How does a small protein hold on to a surface where acidic side chains crowd around patches of hydrophobic ones? It has to cover the greasy parts without stranding a charge away from water. That was the problem posed by our target, a mitochondrial glycoprotein from Asteraceae.

Target sequence: MSLNTILRRSASSVTPIAARFLGSQRNFHHHCGGALFTAVNHARNTISDNNFLVPAVSRFSYSASPALKRPSSDESLLRVIESEIKCSEESFEEGEGVPDGFPFELNDNPGQQTVSLSREYQGEAILVEVEPSSLVTGQEDDEDDDKDDNDTENDNQSSIPMVVKVSKTGGPCLEFGVTAYADEIVIDSLSVKDPDMTDDQLPYEGPRFDELDENLQKAFHKYLEIRGIKPSVTNFLHEYMVNKEHREYTNWLKNLKKFVEA

The starting design was an 88-residue minibinder that faced it with two helices: QALPGFSRFAKLLAGYLQWLQASIKYLQKKIDEIDDDDDDDDDDDDDDDDEEEIEELKEQLAELKKRFNKMQKRLKKFLEARLELLQQ

Co-folded model of the target and the binder:
Amino acid sequence: MSLNTILRRSASSVTPIAARFLGSQRNFHHHCGGALFTAVNHARNTISDNNFLVPAVSRFSYSASPALKRPSSDESLLRVIESEIKCSEESFEEGEGVPDGFPFELNDNPGQQTVSLSREYQGEAILVEVEPSSLVTGQEDDEDDDKDDNDTENDNQSSIPMVVKVSKTGGPCLEFGVTAYADEIVIDSLSVKDPDMTDDQLPYEGPRFDELDENLQKAFHKYLEIRGIKPSVTNFLHEYMVNKEHREYTNWLKNLKKFVEA
Amino acid sequence: QALPGFSRFAKLLAGYLQWLQASIKYLQKKIDEIDDDDDDDDDDDDDDDDEEEIEELKEQLAELKKRFNKMQKRLKKFLEARLELLQQ
Repeated sequence: MSLNTILRRSASSVTPIAARFLGSQRNFHHHCGGALFTAVNHARNTISDNNFLVPAVSRFSYSASPALKRPSSDESLLRVIESEIKCSEESFEEGEGVPDGFPFELNDNPGQQTVSLSREYQGEAILVEVEPSSLVTGQEDDEDDDKDDNDTENDNQSSIPMVVKVSKTGGPCLEFGVTAYADEIVIDSLSVKDPDMTDDQLPYEGPRFDELDENLQKAFHKYLEIRGIKPSVTNFLHEYMVNKEHREYTNWLKNLKKFVEA
Repeated sequence: QALPGFSRFAKLLAGYLQWLQASIKYLQKKIDEIDDDDDDDDDDDDDDDDEEEIEELKEQLAELKKRFNKMQKRLKKFLEARLELLQQ
């Protein structure tokens, strides 16, 4: 995590939705990945800041110096990185792809954090946006001494924070902040976004979703469900995001190797 | 001592396995609830809808069980690969 990210977090007081489960809200949307990337982000804290390392460390005498005499500790680092890459590649399995009849089109840009699902539904454009690094695993803390010693499962439950946008031809759209669990979909927020309204106008954002009338809450849960926001979709999405985290971690390790080799 | 950071993939795969178990349990509950509620309804249209819903849920359940087995093998493969590296 860089100093710039820390400053942006403090300035915005970023306490994103799902912050309790999603370290990403504090720093993540702009960091390397979710749970897998969070583990890699922890490693980033050891090698993160180019300002501190590059001028002082191994390239201090790099003018005209071929890479003849890399320090022995750097050679050991390279071997560890290469072993991690090999292990990561050997344990990776390609997913089977989008299932037949899947209601969404999947969009993924390698090297980018966001994965999106899109579809049309009765003239509506529906867009679901997630970040693989935003996966919340229940066992993010030290796990050494407690392998489910019969305590509650709540600490171990994973979840998928996502943003669902529903729009029609021209005009405003609905934006839902959603957290998916294995057995339910929780709507954290709902807003109406008017494309004709600018940030200068400070649009009314409405009340918190949980402050709405209970029947209205139920109606919006059904609204999302018939549009495809349901477990059959979120189960696939979860597996896809785990696979993407795996691929992005391997790529990140390869970038580390290139840097240390140079 | 354990090697640094690499257990993160094991955590993620285990978390997904727990998610799949919860989803399987949820679907089984839904199927059981529909079977229990059919007895007192004398509307034939409801019976046909319930049978189609149950069959769809059973297909989803079978798919989740396949994914669970696949991910469990994948976690085992990952852990075995890590152990082999440690023993080198």

Every structure and binding effect here was a computed estimate, untested by experiment.

## Mutant 1: S23D

Binder S23, in the first helix, hydrogen-bonded to target N235. So here was the deal with S23D: it was predicted to bind worse, and the serine stayed. Aspartate kept the bond and touched target A182, but a negative charge near target D183 may have been costly.

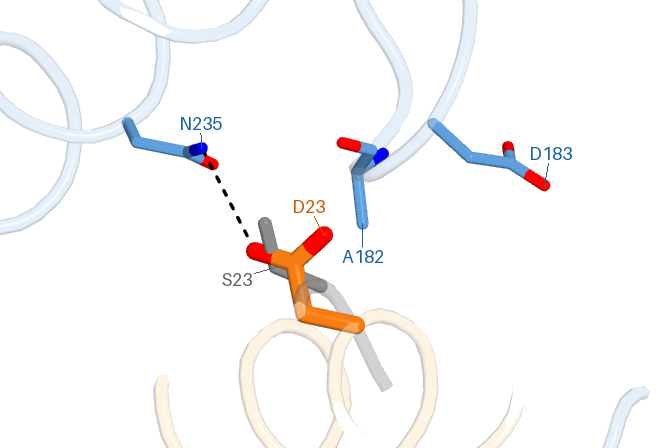
S23D beside target A182, D183 and N235, with the old side chain gray, the new one orange and target residues blue. The close-ups each come from a single predicted structure, whose polar contacts are dashed; only those that persist from model to model count as bonds in the text.

## Mutant 2: P4G

Binder P4 sat in a loop, without lasting target contact. The P4G mutant's predicted grip was no tighter or looser than before, and it was set aside. Glycine found no partner either, which probably explained the indifference.

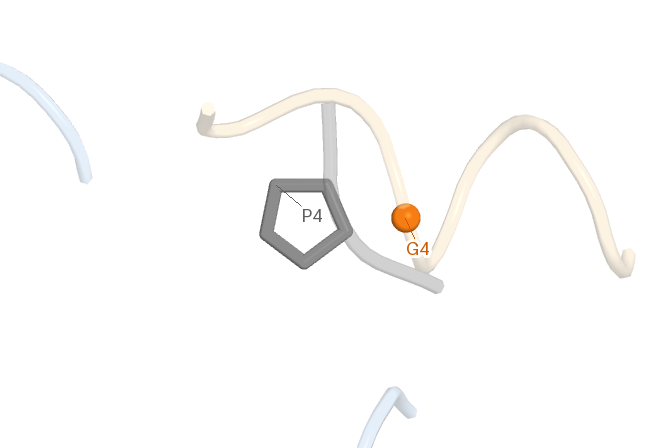
P4G, with the old binder overlaid on the new pose and no target residue near enough to draw.

## Mutant 3: A22I

Binder A22, in the first helix, only grazed target A182. A22I probably improved binding, according to the models, and became the best design so far. Isoleucine rested against target Q157, A182 and D183, suggesting that its branched side chain filled space alanine had left open.

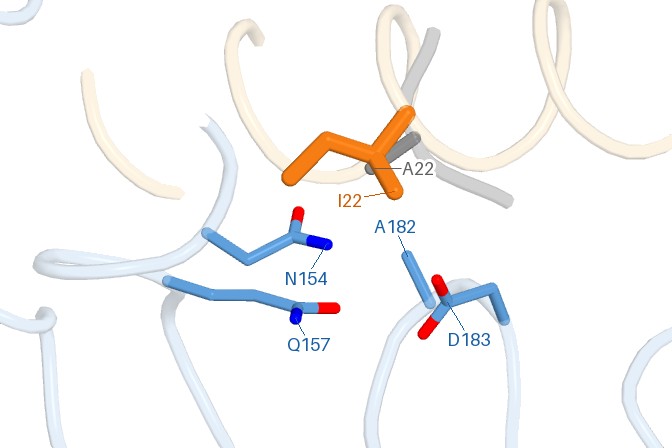
A22I among target Q157, A182 and D183.

## Mutant 4: F9I+G15A

In the first helix, binder F9 lay against target V242 and H246, while G15 made a backbone hydrogen bond to target S158. F9I+G15A, compared with the best design so far, was predicted to enhance affinity, and both mutations were carried forward.

I9 now met target H246 and Y249, and A15 touched target T137. Alanine favors a helix more than glycine does, and isoleucine may have fitted better, but neither was tested alone.

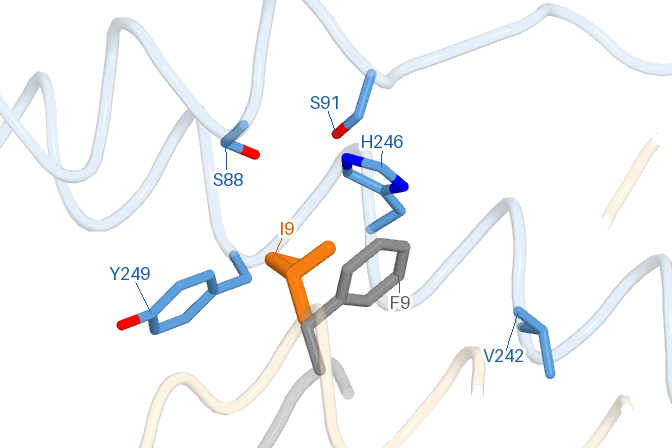
F9I with target V242, H246 and Y249.

## Mutant 5: F6W+L83V

Binder F6, in a loop, had no regular partner, and L83, in the second helix, brushed target F28. The prediction for F6W+L83V was a probable wash, so neither was kept. W6 skimmed target V14 and Y249, and V83 met target I6 and L7. Contacts elsewhere came and went, perhaps cancelling out.

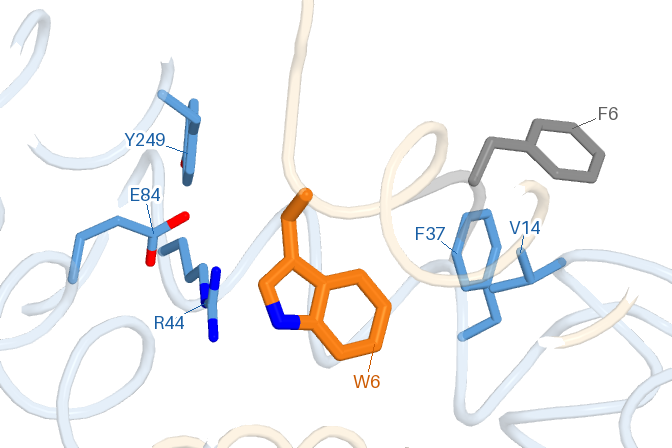
F6W near target V14, E84 and Y249, with the old binder overlaid on the new pose.

## Mutant 6: I9L+L64F+L79F+R82H

Binder I9 touched target H246 and Y249. In the second helix, L64 touched target N235, R82 touched target C87, and L79 had no stable contact. For these four mutations, the computed call was weakened binding, and they were dropped.

L9 added target E245, F64 stayed on target N235, F79 reached target A11, V14 and A18, and H82 gained a hydrogen bond to target E84. Binder S23 also switched hydrogen-bond partners as the pose moved. The added contacts evidently did not ensure a better fit, and no single culprit stood out.

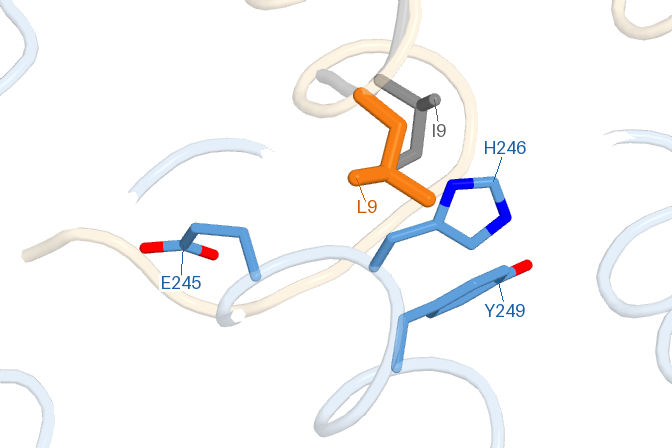
I9L against target E245, H246 and Y249, with the old binder overlaid on the new pose.

## Mutant 7: G5R+W19M+L64I+L79S

Binder W19, in the first helix, nestled among target S158, I160, A180, Y181, A182 and H238 and hydrogen-bonded to N235. Binder L64 also touched that asparagine, while G5 and L79 lacked lasting contacts. Here was the deal with this mutant: it was predicted to bind far worse, and it was discarded.

M19 lost the hydrogen bond and target I160, A180 and Y181, while R5, I64 and S79 held nothing steadily. Methionine has neither tryptophan's broad ring nor its NH donor, making W19M the likeliest cause, though it was not isolated.

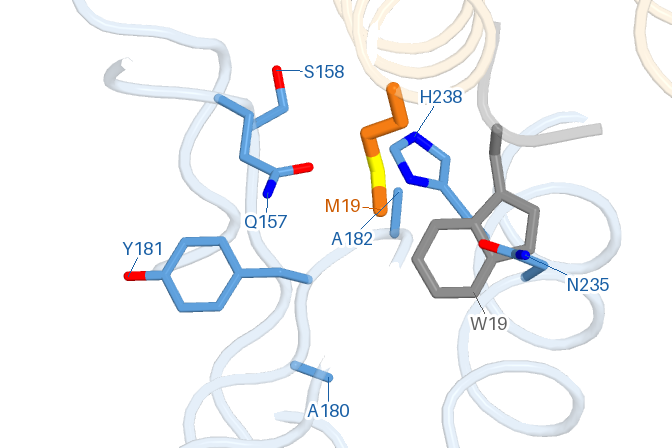
W19M among target S158, A180, Y181, A182, N235 and H238.

## Mutant 8: A2P+L64V

Binder A2 was a loop residue with no steady partner, and L64 leaned on target N235. With A2P+L64V, the modelled grip was about as tight as before, and the pair was left behind. P2 stayed free and V64 only grazed the asparagine, suggesting that this contact contributed little.

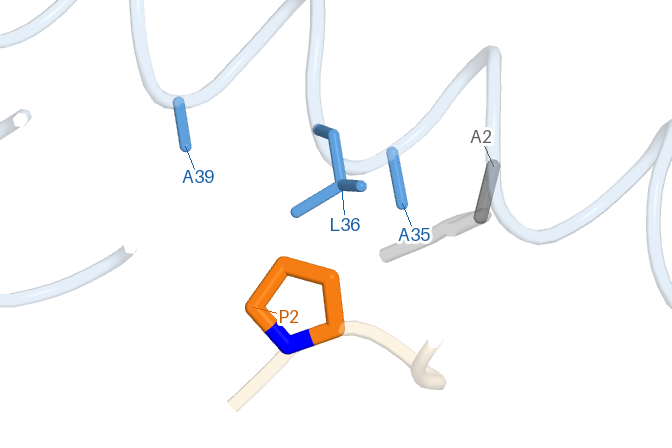
A2P near target A35, L36 and A39, with the old binder overlaid on the new pose.

## Mutant 9: R8Y+Y16F+A81V+E84K

In the first helix, binder R8 formed a salt bridge with target E245 and touched Y249. Binder Y16 lay on target H238, E239 and V242, hydrogen-bonding to the glutamate. In the second helix, A81 touched target C87 and E90, while the binder's E84 had no partner. Together the mutations probably improved binding in the models, giving a new best design so far.

Y8 lay against target V136, E245 and Y249 and hydrogen-bonded to E245. F16 kept its neighbors without the hydrogen bond, V81 kept alanine's, and K84 remained free. More hydrophobic coverage plausibly helped, but the credit belonged to the set.

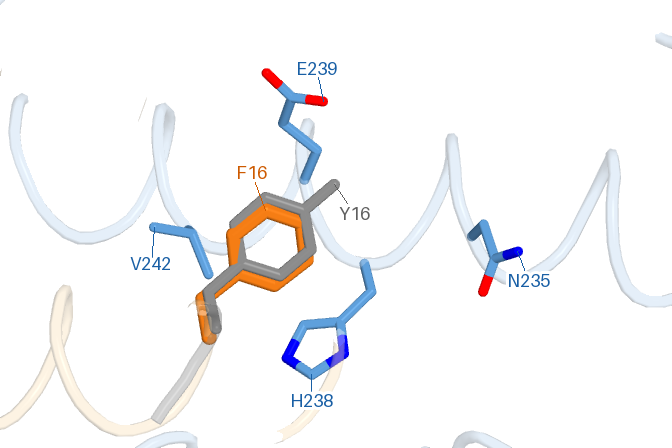
Y16F beside target H238, E239 and V242.

## Mutant 10: K70R

Binder K70, in the second helix, made a salt bridge with target E96. K70R, compared with the best design so far, was predicted to preserve affinity, and lysine stayed. Arginine bridged both target E96 and E239. An extra ion pair may earn little where water already solvates the charges well.

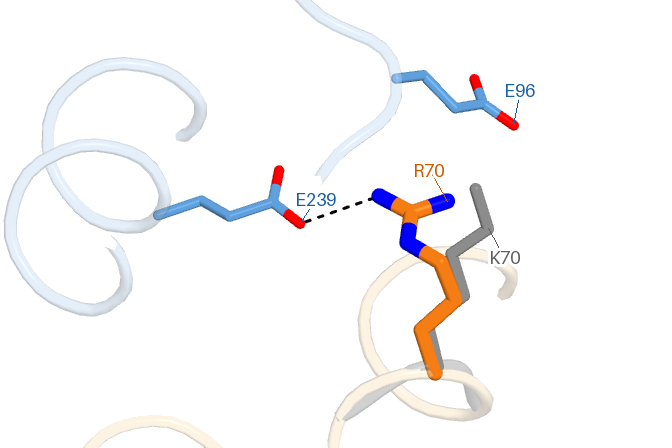
K70R with target E96 and E239, the old binder overlaid on the new pose.

## Mutant 11: S7R+I9V+R67K+K70E

Binder S7, in a loop, hydrogen-bonded to target E84, and I9 touched target H246 and Y249. Binder R67 paired with target E96 and E239, and K70 with target E96. The predicted verdict on this combination was a probable impairment, and it was rejected.

R7 lost the hydrogen bond, V9 and K67 kept their predecessors' partners, and E70 put a negative charge near target E96. Repulsion and a smaller side chain at binder position 9 may have added up, but this mutant could not separate the causes.

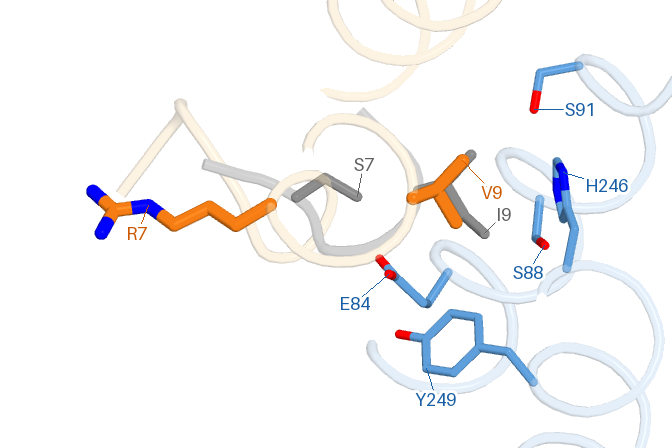
I9V and S7R with target E84, H246 and Y249.

## Mutant 12: D47E+L64V+F78Y+V81I

Binder D47 sat in a loop without a partner. Along the second helix, L64 touched target N235, F78 target C87 and S91, and V81 target C87 and E90. The computed call here was unchanged binding, so none was adopted.

Y78 added a hydrogen bond to target E84, I81 added target S91, V64 scarcely reached the asparagine, and E47 stayed free. Binder S7 and S23 lost hydrogen bonds, possibly offsetting the gains.

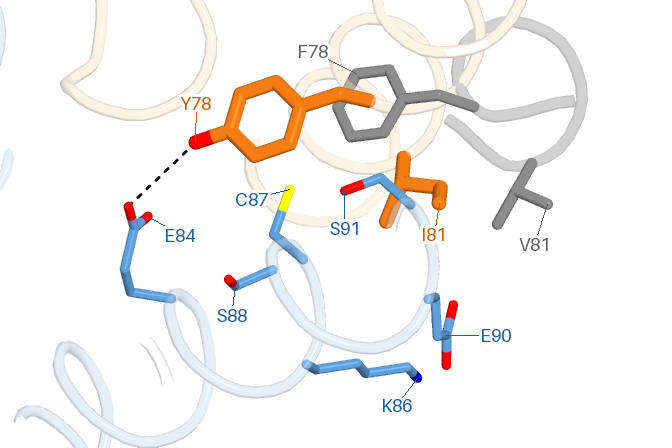
F78Y and V81I along target E84, C87, E90 and S91.

## Mutant 13: Y8F

Binder Y8 lay against target V136, E245 and Y249, with a hydrogen bond to E245. So here was the deal with Y8F: it was expected to bind about the same, and tyrosine stayed. Phenylalanine kept the same neighbors without the bond, implying that the hydroxyl was dispensable.

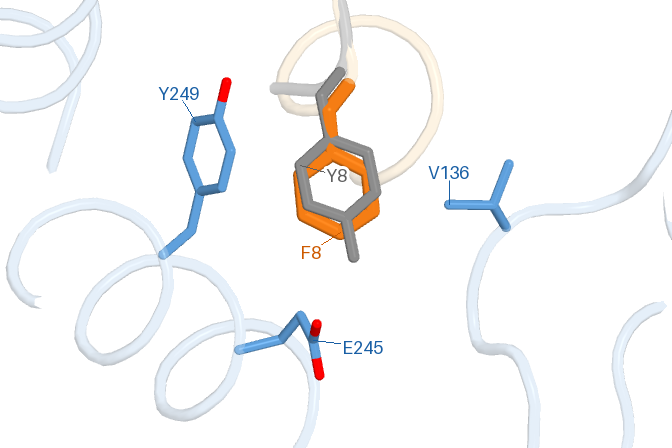
Y8F among target V136, E245 and Y249, with the old binder overlaid on the new pose.

## Mutant 14: E63R+R67Y

In the second helix, binder E63 had no persistent contact, while R67 bridged target E96 and E239. The predicted grip of E63R+R67Y was neither tighter nor looser, and it was not retained. R63 touched target P99, and Y67 lay against target E239. Either the lost salt bridges mattered little, or new packing may have compensated.

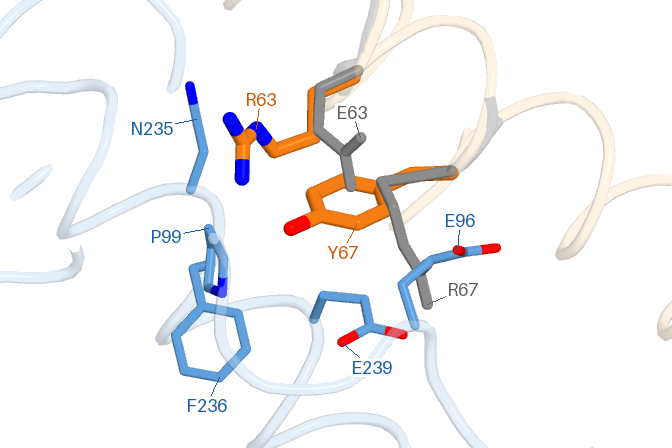
R67Y and E63R near target E96, P99 and E239, with the old binder overlaid on the new pose.

## Mutant 15: Q60E

Binder Q60, in the second helix, had no regular target partner. Q60E probably made no difference to modelled binding and was passed over. Glutamate touched target S232 and hydrogen-bonded to its backbone, perhaps only repaying the cost of shedding water.

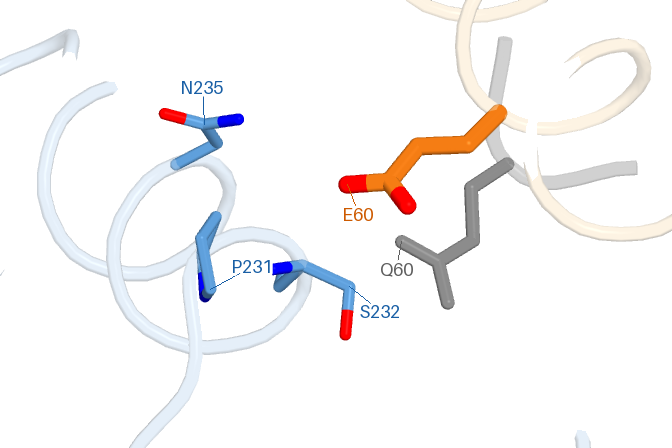
Q60E beside target P231, S232 and N235.

## Mutant 16: K70E

Binder K70 still paired with target E96. K70E alone, compared with the best design so far, was predicted to leave affinity about the same, and it was not kept. E70 again sat near that glutamate, so the charge here seemed to matter little, and this reversal by itself could not explain mutant 11.

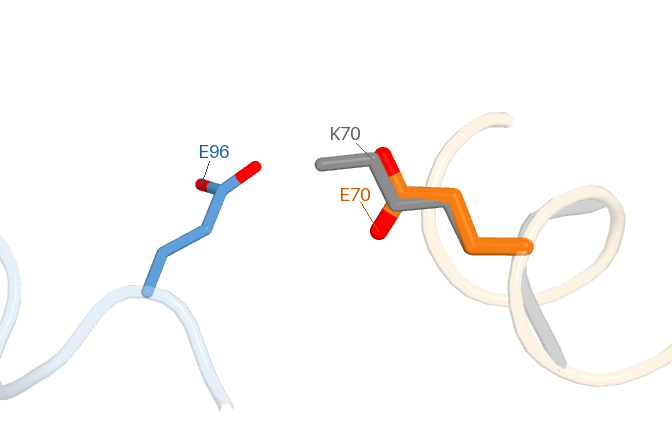
K70E next to target E96.

## What the target asked for

The best design overall was mutant 9, carrying R8Y+F9I+G15A+Y16F+A22I+A81V+E84K. It was predicted to bind far better than the start, with a confidently modelled interface.

Final sequence: QALPGFSYIAKLLAAFLQWLQISIKYLQKKIDEIDDDDDDDDDDDDDDDDEEEIEELKEQLAELKKRFNKMQKRLKKFLEVRLKLLQQ

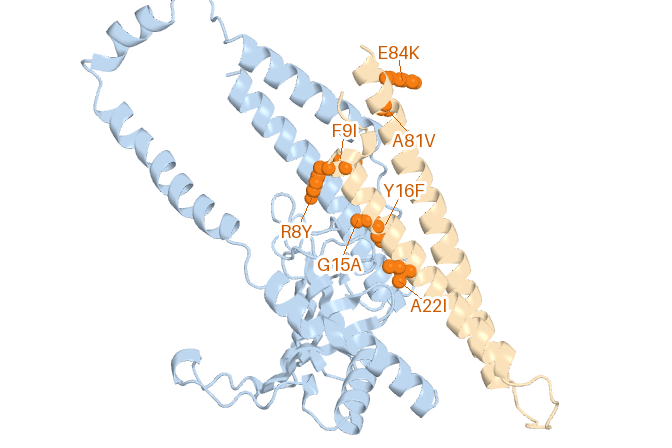
The final complex, with the target pale blue, the binder pale orange and side chains that differ from the start as orange spheres.

The predictions favored a largely hydrophobic face on the binder's first helix. Its apparent anchor was W19, combining a broad ring with a hydrogen bond to target N235. Isoleucine at binder position 22, over target Q157, A182 and D183, was the only gain traced to one mutation. An aromatic ring at binder position 8, isoleucine at 9, alanine at 15 and phenylalanine at 16 arrived in favorable groups, around the unchanged L12.

On the binder's second helix, the favored design placed hydrophobic F78 and V81 against target C87. R74 hydrogen-bonded to target N243 and H246, though it was never varied, and R82 paired with target E84. Binder position 70 tolerated either charge.

The predictions argued against aspartate at binder position 23 and, less directly, against replacing W19. Extra salt bridges and hydrogen bonds repeatedly brought no predicted gain, so even on this acidic surface, the models favored well-fitted nonpolar side chains around the tryptophan.